# Side-chain edits at the interface between a nanobody and a DUF86 protein

Target, a bacterial DUF86 domain-containing protein: MKDRYIFIAAALESIELIQSYIEGYDLTGFLADRKTQDAVIRNLEIIGQALKDFGIETLLAEQPNMPWREIAGMRNVLAHEYLGVDSVMVWETVQTHLDTLQQALETIMEQPNL

Starting binder, a nanobody (VHH): QVQLQESGGGLVQAGGSLRLSCTTSGLTEFIILTSWFRQAPGEEREFVGAIRWRSGSTDYADSVKGRFTISRDNAKNTFYLQMNSLKTEDTAVYYCAAGLLYGSRNEEYYDYWGQGTQVTVSS

Modelled complex:
């Protein structure tokens, strides 16, 4: 149980990396920077996999008002868009969800399931 | 989970107008893109249009551009398809769809779907 909390920590680290990479950007700047886009996409995939490895059913029990299944599935979605990931959608996903996800994971880290 | 429910379908004469509604419930704060698709009998489901929930920007299939308008009412968790200058080839079952983290013109990327509402345009 407590060993798998390394996956929550990994997801939080990837969230912080994304926040750092896009610091100071608006959408226009993000769309012009392919290297930052690729780094953000990679970290979204890491987040999805880390949450899957932690256990989606446990996440649902702890924070039922989060779309954990969809977050965990994002790796597959982004991988299937191999030639044409929609970077506007990536930006909007980050802007809409990343802070809420971070807060939910921090709450889980503070109150570990016994 | 998100539930979607279409309403407003029916029979209308060519050149007429019709407004479809899609009401969303559940984890609606996580919706990033909503779309309308349609399927005529014996055909593949096709994209009609989409609205991005953060920016409000819209995208339309060429076949409906200038005639159809998508809008959203954030207070009611509802989005709409206003269909003007209807043609008989617009006859189809219309579906609303919602993507929580990703979506596109490709129907495979939508997480949640309504059951569909029939629109019939008579000559």
């Amino acid at each position: 149980m407590k060993d798998r909390y390394i996956f929550i920590a990994a997801a939080l680290e990837s969230i912080e990396l994304i926040q750092s990479y896009i610091e100071g950007y608006d959408l226009t700047g993000f769309l012009a920077d392919r290297k930052t886009q690729d780094a953000v996409i990679r970290n979204l995939e890491i987040i999805g996999q880390a949450l899957k490895d932690f256990g989606i059913e446990t996440l649902l029990a702890e924070q039922p008002n989060m779309p954990w299944r969809e977050i965990a599935g994002m790796r597959n979605v982004l991988a299937h868009e191999y030639l044409g990931v929609d970077s506007v959608m990536v930006w909007e996903t980050v802007q809409t969800h990343l802070d809420t996800l971070q807060q939910a994971l921090e709450t889980i880290m503070e109150q570990p399931n016994l | 989970q998100v539930q979607l429910q279409e309403s407003g379908g029916g029979l209308v004469q060519a050149g007429g107008s019709l407004r479809l509604s899609c009401t969303t419930s559940g984890l609606t704060e996580f919706i990033i893109l909503t779309s309308w698709f349609r399927q005529a009998p014996g055909e593949e489901r096709e994209f009609v249009g989409a609205i991005r929930w953060r920016s409000g920007s819209t995208d339309y299939a060429d076949s409906v551009k200038g005639r159809f308008t998508i809008s959203r009412d954030n207070a009611k968790n509802t989005f709409y398809l206003q269909m003007n200058s209807l043609k008989t080839e617009d006859t189809a079952v219309y579906y609303c769809a919602a993507g929580l983290l990703y979506g596109s013109r490709n129907e495979e990327y939508y997480d949640y779907w309504g059951q569909g509402t029939q629109v019939t345009v008579s000559s």

The site is largely helical. It combines nonpolar target residues (Ile71, Met74, Val77, Leu78, Met89, Val90), acidic ones (Glu70, Glu81, Asp86, Glu92), a polar stretch around Thr93 and His97, and a loop bearing Met66 and Pro67. All three binder CDR loops touch it. Numbering is sequential along each chain rather than by an antibody scheme.

No experimental measurements are used, so all structures and binding effects are computational predictions. Each mutant is built from the best design so far and compared with it.

## The nonpolar contacts of CDR1 and CDR3

In the Y102F mutant, the predicted interaction with the target is preserved, and the edit is not kept. Binder Tyr102, in CDR3, rests against target Val77, Glu81, Asp86 and Met89 and hydrogen-bonds to the Asp86 backbone. Phenylalanine gives up that bond and the acidic neighbours but reaches target Leu78 and Val90, apparently an even trade.

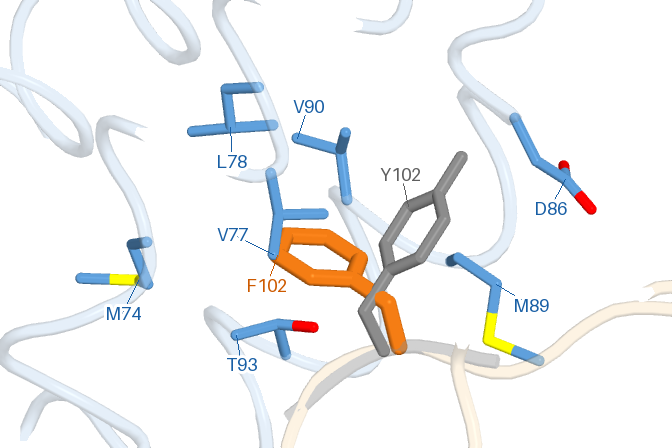
Y102F near target Val77, Leu78, Asp86 and Met89, with the old side chain gray, the new one orange and target residues blue. Only one of the repeated predictions is pictured each time, with dashes for its possible hydrogen bonds; the text goes by what most predictions agree on, which may be fewer bonds.

The F30V mutant is predicted to be a far weaker binder and is discarded. In CDR1, Phe30 covers target Met66, Pro67, His97 and Thr100, and makes a backbone hydrogen bond to His97. With valine, no reliable complex emerges, suggesting that a small branched side chain cannot replace the broad ring.

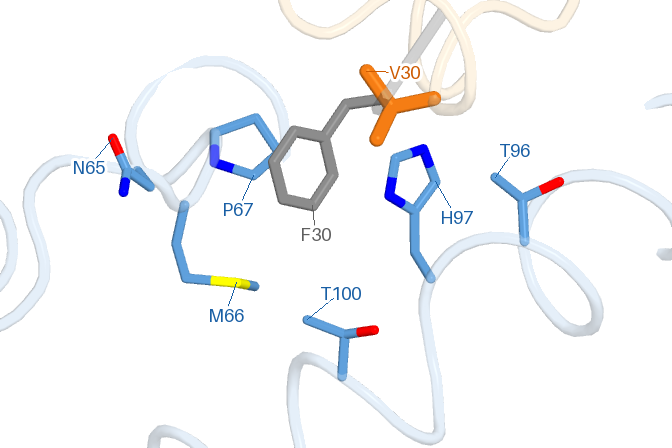
F30V near target Met66, Pro67, His97 and Thr100.

In silico, L101V should raise affinity, and this mutant becomes the best design so far. Both residues at this CDR3 position touch target Glu70 and Ile71 and make a backbone hydrogen bond to Thr93. Valine exchanges packing on Thr93 and His97 for target Met74, so the shorter side chain may fit better. The predicted gain comes despite a lost salt bridge between binder Arg52 and target Glu92.

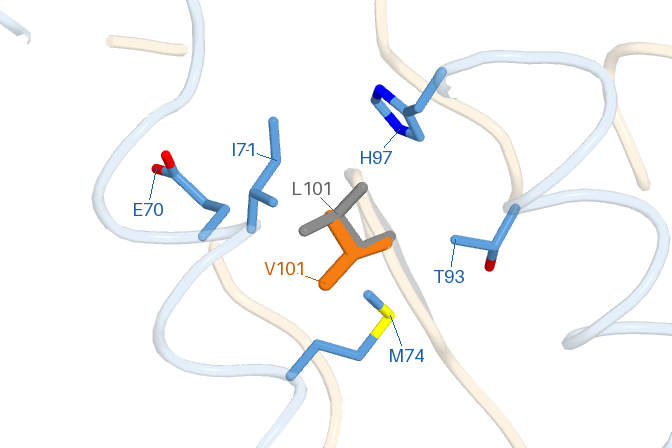
L101V among target Glu70, Ile71, Met74, Thr93 and His97.

## CDR2, CDR1 and the acidic edges

With R54Y, the binder's modelled hold on the target is weaker, and the edit is dropped. Arg54, in CDR2, lies against target Glu92 and Gln95 and hydrogen-bonds to the Gln95 backbone. Tyrosine touches Gln95 and Thr96 but loses that bond and Glu92, while binder Tyr109 stops packing on target Glu81. A flexible, positive side chain probably suits this acidic edge better.

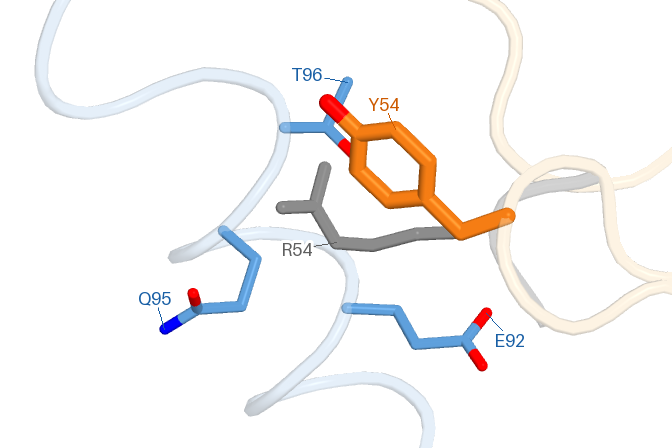
R54Y beside target Glu92, Gln95 and Thr96.

E108K makes no appreciable difference in silico and is not adopted. Neither glutamate nor lysine at this CDR3 position keeps a steady contact with the target, which may be why reversing the charge matters so little.

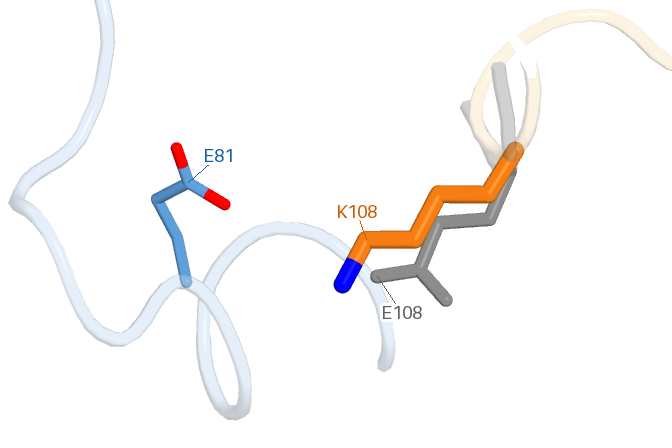
E108K with target Glu81.

In the mutant combining F30Y, I32G, R54K and V101L, the predicted interaction is preserved, and the best design so far stands. Binder Tyr30 retains only target Pro67 and His97, Gly32 merely grazes Met89 where isoleucine also reached Thr93 and Thr96, and Lys54 keeps Glu92 but loses the bond to Gln95. Binder Leu100 also loses its backbone bond to target His97. In return, binder Leu101 adds packing on target Thr93 and His97, and Tyr102 reaches Leu78. Gains and losses may cancel, but the individual effects cannot be separated.

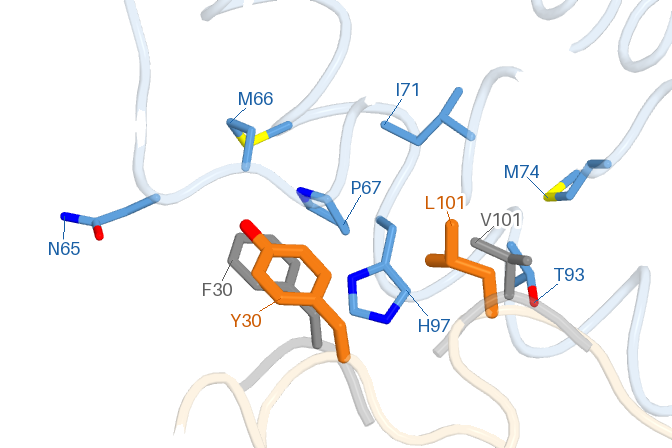
V101L and F30Y near target Pro67, Ile71, Met74 and His97.

The Y112D mutant is computed to be the weaker binder and is set aside. Tyr112, in CDR3, leans on target Glu70 and hydrogen-bonds to it. Aspartate loses both interactions and places a negative charge beside the glutamate, and either change could contribute.

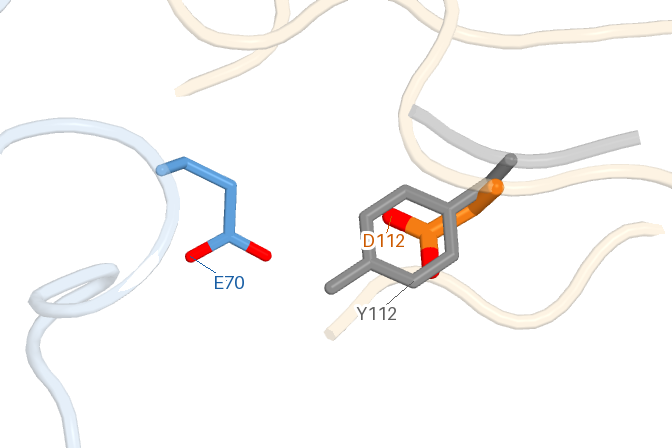
Y112D beside target Glu70.

In silico, R52L should raise affinity, and it is carried forward with L101V. Binder Arg52, in CDR2, forms a salt bridge with target Asp86 and touches Val88, Met89 and Glu92, whereas leucine touches only Met89. Meanwhile binder Arg54 gains a salt bridge to target Glu92, Ile32 packs on that glutamate, and Val101 trades its backbone bond to Thr93 for packing. Leucine suits a methionine neighbour, and removing the long arginine may let adjacent residues settle more favorably.

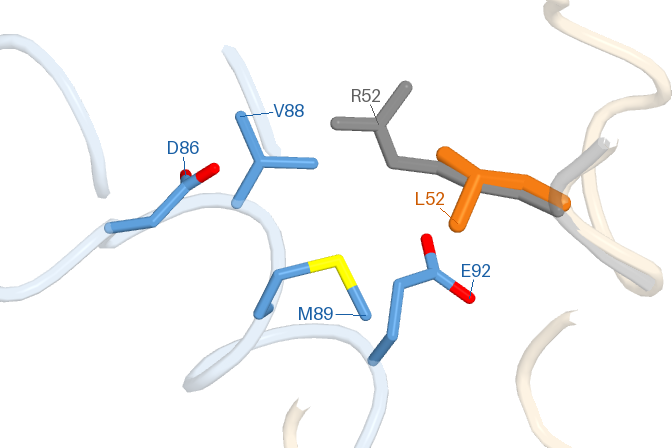
R52L near target Asp86, Val88, Met89 and Glu92.

## The central CDR3 segment and its neighbours

With E29G, I32L, V101E and Y102R together, the predicted hold is far weaker, and the mutant is rejected. No dependable binding pose is found. In CDR1, Glu29 only brushed target Thr96, and Ile32 lay on Glu92, Thr93 and Thr96. The CDR3 edits put charges where binder Val101 met target Ile71 and Met74 and Tyr102 met Val77, Leu78 and Met89. Burying charge is a plausible cause, though no edit is isolated.

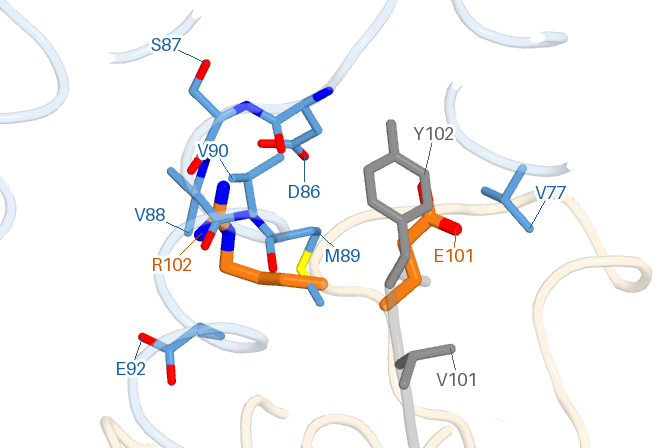
Y102R and V101E, laid onto the earlier design's pose, with target Val77, Asp86, Met89 and Glu92.

The combination of F30R, L33Q, L100W and Y109F looks like a major downgrade in silico and is not kept. The model cannot place it with confidence. It makes binder Phe30 charged, makes Leu33 polar beside target Met89, enlarges Leu100 against target Pro67 and Glu70, and removes the Tyr109 hydroxyl that bonded to target Glu81. Any of these could contribute.

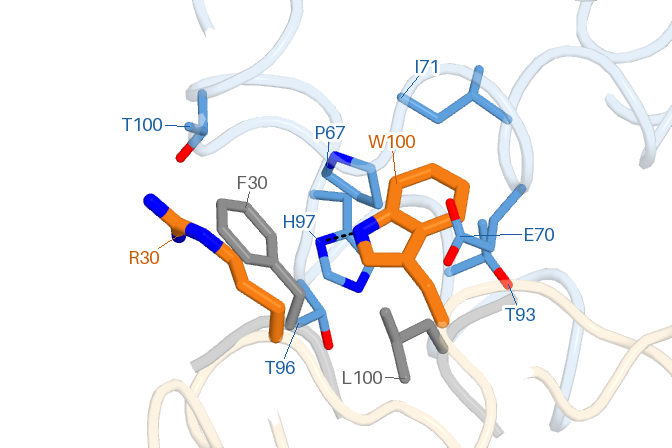
L100W and F30R near target Pro67, Glu70, His97 and Thr100.

In the mutant carrying E29I, L100G, V101M and Y102L, the predicted interaction is greatly weakened, and the edits are discarded. Again no pose is reliable. Binder position 100 loses the side chain that lay on target Pro67, position 101 grows longer, and position 102 loses its ring. None of the new residues is charged, so shape may matter here as well as nonpolar character.

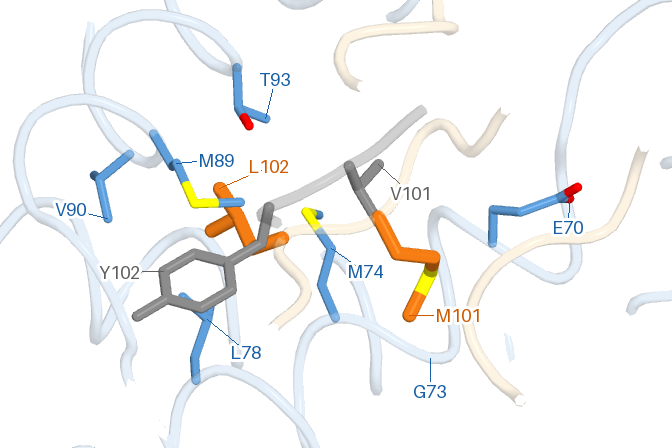
Y102L and V101M near target Glu70, Met74, Leu78 and Met89.

The mutant with E29Y, V101K, Y102R and D111Y is predicted to be a much weaker binder and is dropped. It yields no trustworthy complex. Removing binder Asp111 might relieve repulsion from target Glu70, but positions 101 and 102 now carry adjacent positive charges into a largely nonpolar surface. That mismatch is a likely, though unisolated, cause.

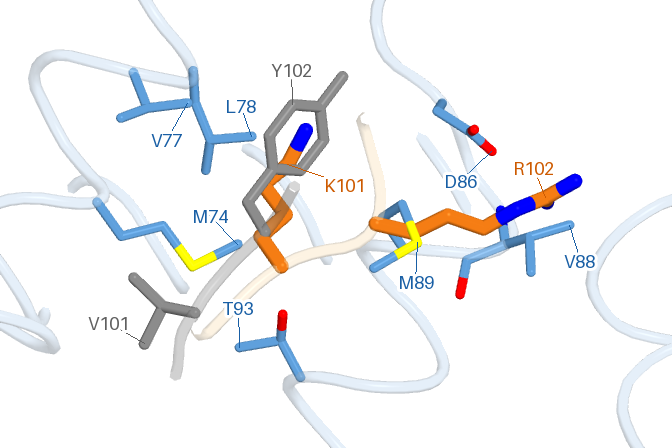
Y102R and V101K, laid onto the earlier design's pose, with target Met74, Val77, Leu78 and Met89.

In silico, the reversion V101L should lower affinity, so valine stays. Leucine keeps target Glu70, Ile71, Met74 and His97 and makes a backbone bond to Thr93 instead of packing on it. Its binder neighbours lose contacts with the target: Leu100 with Pro67, Tyr102 its backbone bond to Thr93, and Asp111 its packing on Glu70. The extra carbon may displace the loop, consistent with the earlier preference for valine.

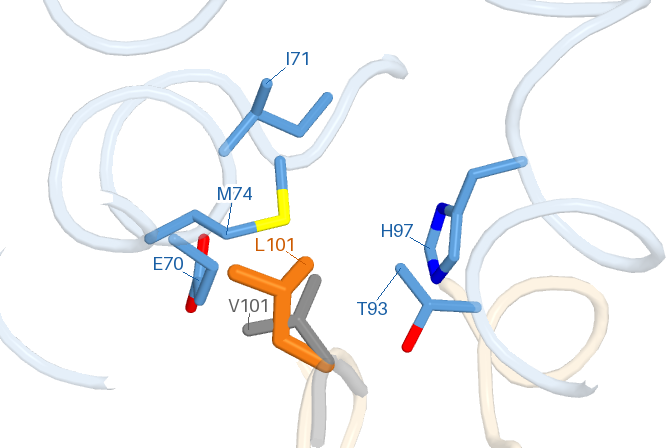
V101L among target Glu70, Ile71, Met74, Thr93 and His97.

With E29R, G99A, Y102F and E108K, the modelled hold is stronger, and all four edits enter the best design so far. Binder Phe102 gives up target Asp86 but adds packing on Met74, Val90 and Thr93, and Lys108 now forms a salt bridge with target Glu81. Binder Arg29 only skims target Thr96 and Thr100, and Ala99 has no steady contact. Binder Phe30 loses its backbone bond to target His97, and Val101 leaves Ile71 and His97. Y102F and E108K were each neutral alone in earlier designs, so the gain cannot be assigned to any one edit.

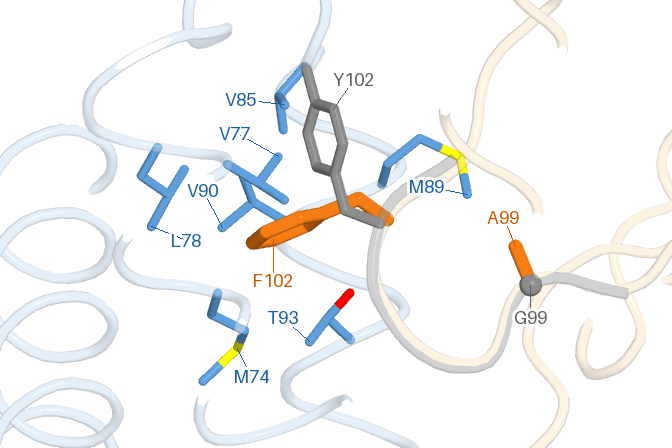
Y102F and G99A with target Met74, Val77, Leu78, Met89 and Val90.

The set L27S, F30Y, L100E and Y109F looks like a severe downgrade in silico and is rejected. No convincing pose remains. Binder Leu27, Phe30 and Leu100 all touched target Pro67, and all become more polar, while Glu100 would also face target Glu70. Binder Tyr109 touched only target Val77. F30Y was tolerated in an earlier combination, hinting that it is not the sole cause.

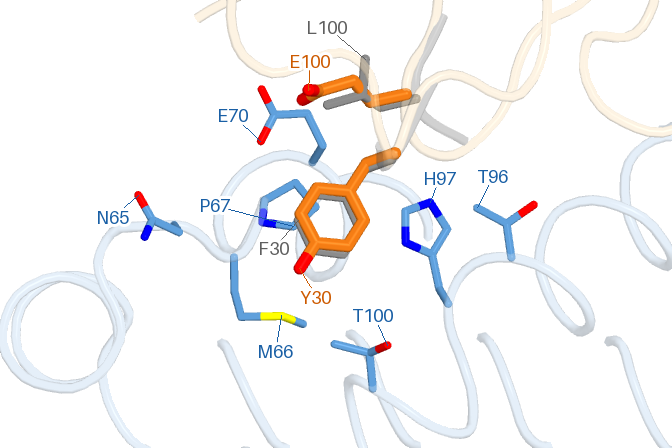
F30Y and L100E near target Met66, Pro67, Glu70 and His97.

In the V101Q mutant, the predicted interaction is sharply weakened, and valine is retained. Glutamine still touches target Glu70 and Met74 and even hydrogen-bonds to their backbone, but it loses Thr93. The new bonds apparently do not repay the cost of fitting a longer, polar side chain into this space.

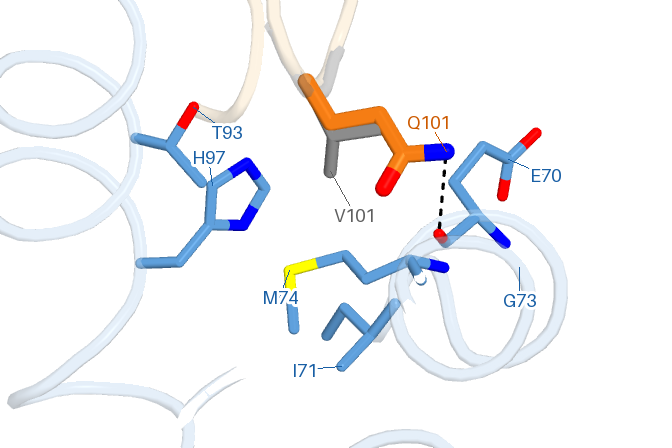
V101Q near target Glu70, Met74 and Thr93.

## The CDR3 flank and the aromatic position

The D111N mutant is predicted to be neither stronger nor weaker and is not adopted. Binder Asp111 sits close to the like-charged target Glu70, whereas neutral asparagine simply rests against it. The repulsion therefore seems to cost little.

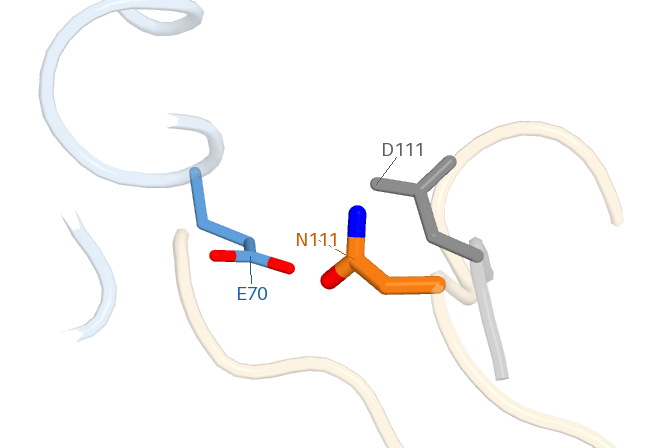
D111N beside target Glu70.

In silico, F102Y should not appreciably alter affinity, and phenylalanine stays. Tyrosine regains target Glu81 and the hydrogen bond to the Asp86 backbone but stops packing on Met74 and Thr93. Binder Phe30 recovers its backbone bond to target His97, and Val101 again touches Ile71 and His97. As before, the hydroxyl appears optional.

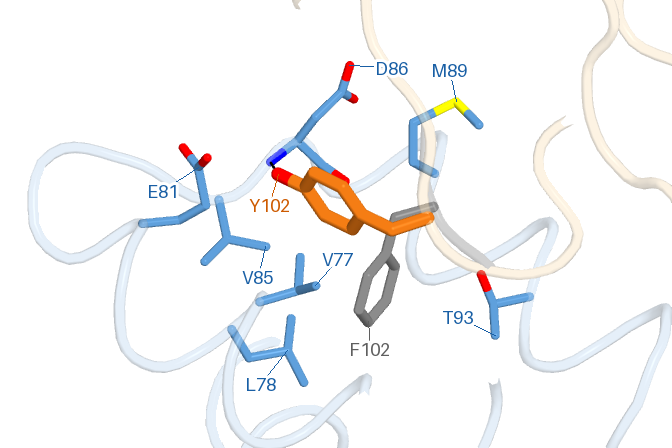
F102Y near target Val77, Leu78, Glu81, Asp86 and Met89.

With F102T, the computed hold is weaker, and the edit is discarded. Threonine keeps the backbone bond to target Thr93 but loses all the ring's packing, including that on Met74, Val77, Leu78, Met89 and Val90. Contacts regained by binder Phe30, Ile32 and Val101 do not appear to compensate.

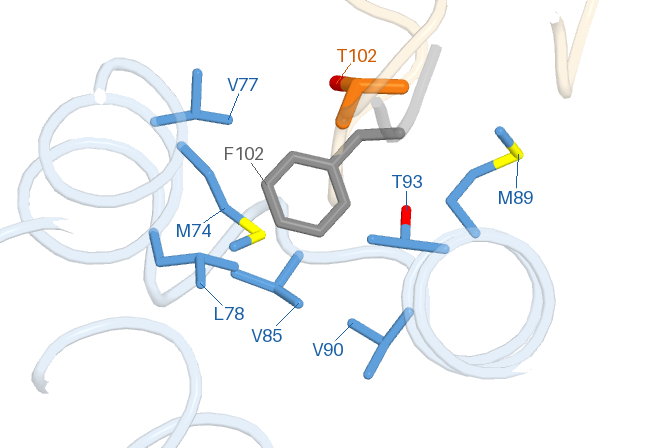
F102T near target Met74, Val77, Leu78, Met89 and Val90.

## The interface as a whole

The best design overall carries E29R, R52L, G99A, L101V, Y102F and E108K. It is predicted to bind far better than the starting nanobody, with a confidently modelled interface.

Final sequence: QVQLQESGGGLVQAGGSLRLSCTTSGLTRFIILTSWFRQAPGEEREFVGAILWRSGSTDYADSVKGRFTISRDNAKNTFYLQMNSLKTEDTAVYYCAAALVFGSRNEKYYDYWGQGTQVTVSS

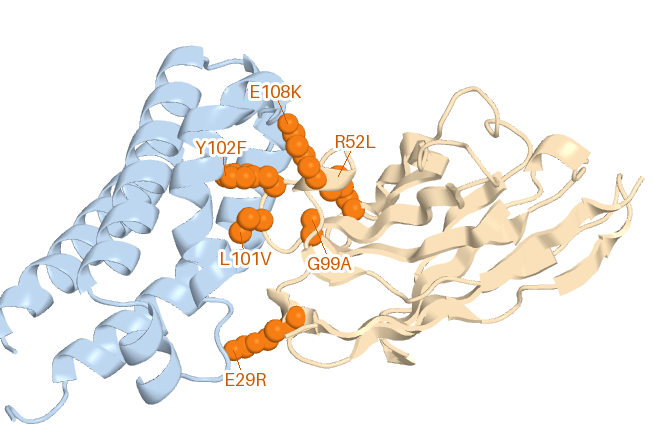
The final complex, with the target pale blue, the binder pale orange and side chains that differ from the start as orange spheres.

The predictions favor a nonpolar centre built on CDR3. Binder position 102 needs an aromatic ring, phenylalanine or tyrosine, against target Val77, Leu78 and Met89. Position 101 does best with compact valine beside target Glu70 and Met74. Binder Phe30 covers target Pro67 and His97, flanked by Leu27 and Leu100, although neither leucine is tested alone.

Around this centre, the predictions favor leucine at binder position 52 against target Met89, arginine at 54 beside target Glu92, and tyrosine at 112 bonded to target Glu70. Lysine at 108 can pair with target Glu81, but shows no benefit by itself, and position 111 accepts aspartate or asparagine.

They disfavor small replacements for the rings at 30 and 102, longer or polar side chains at 101, tyrosine at 54 and aspartate at 112. Every combination that puts a charge at 100, 101 or 102 also fares badly. In these models, a well-fitting nonpolar side chain can be worth more than a hydrogen bond or salt bridge.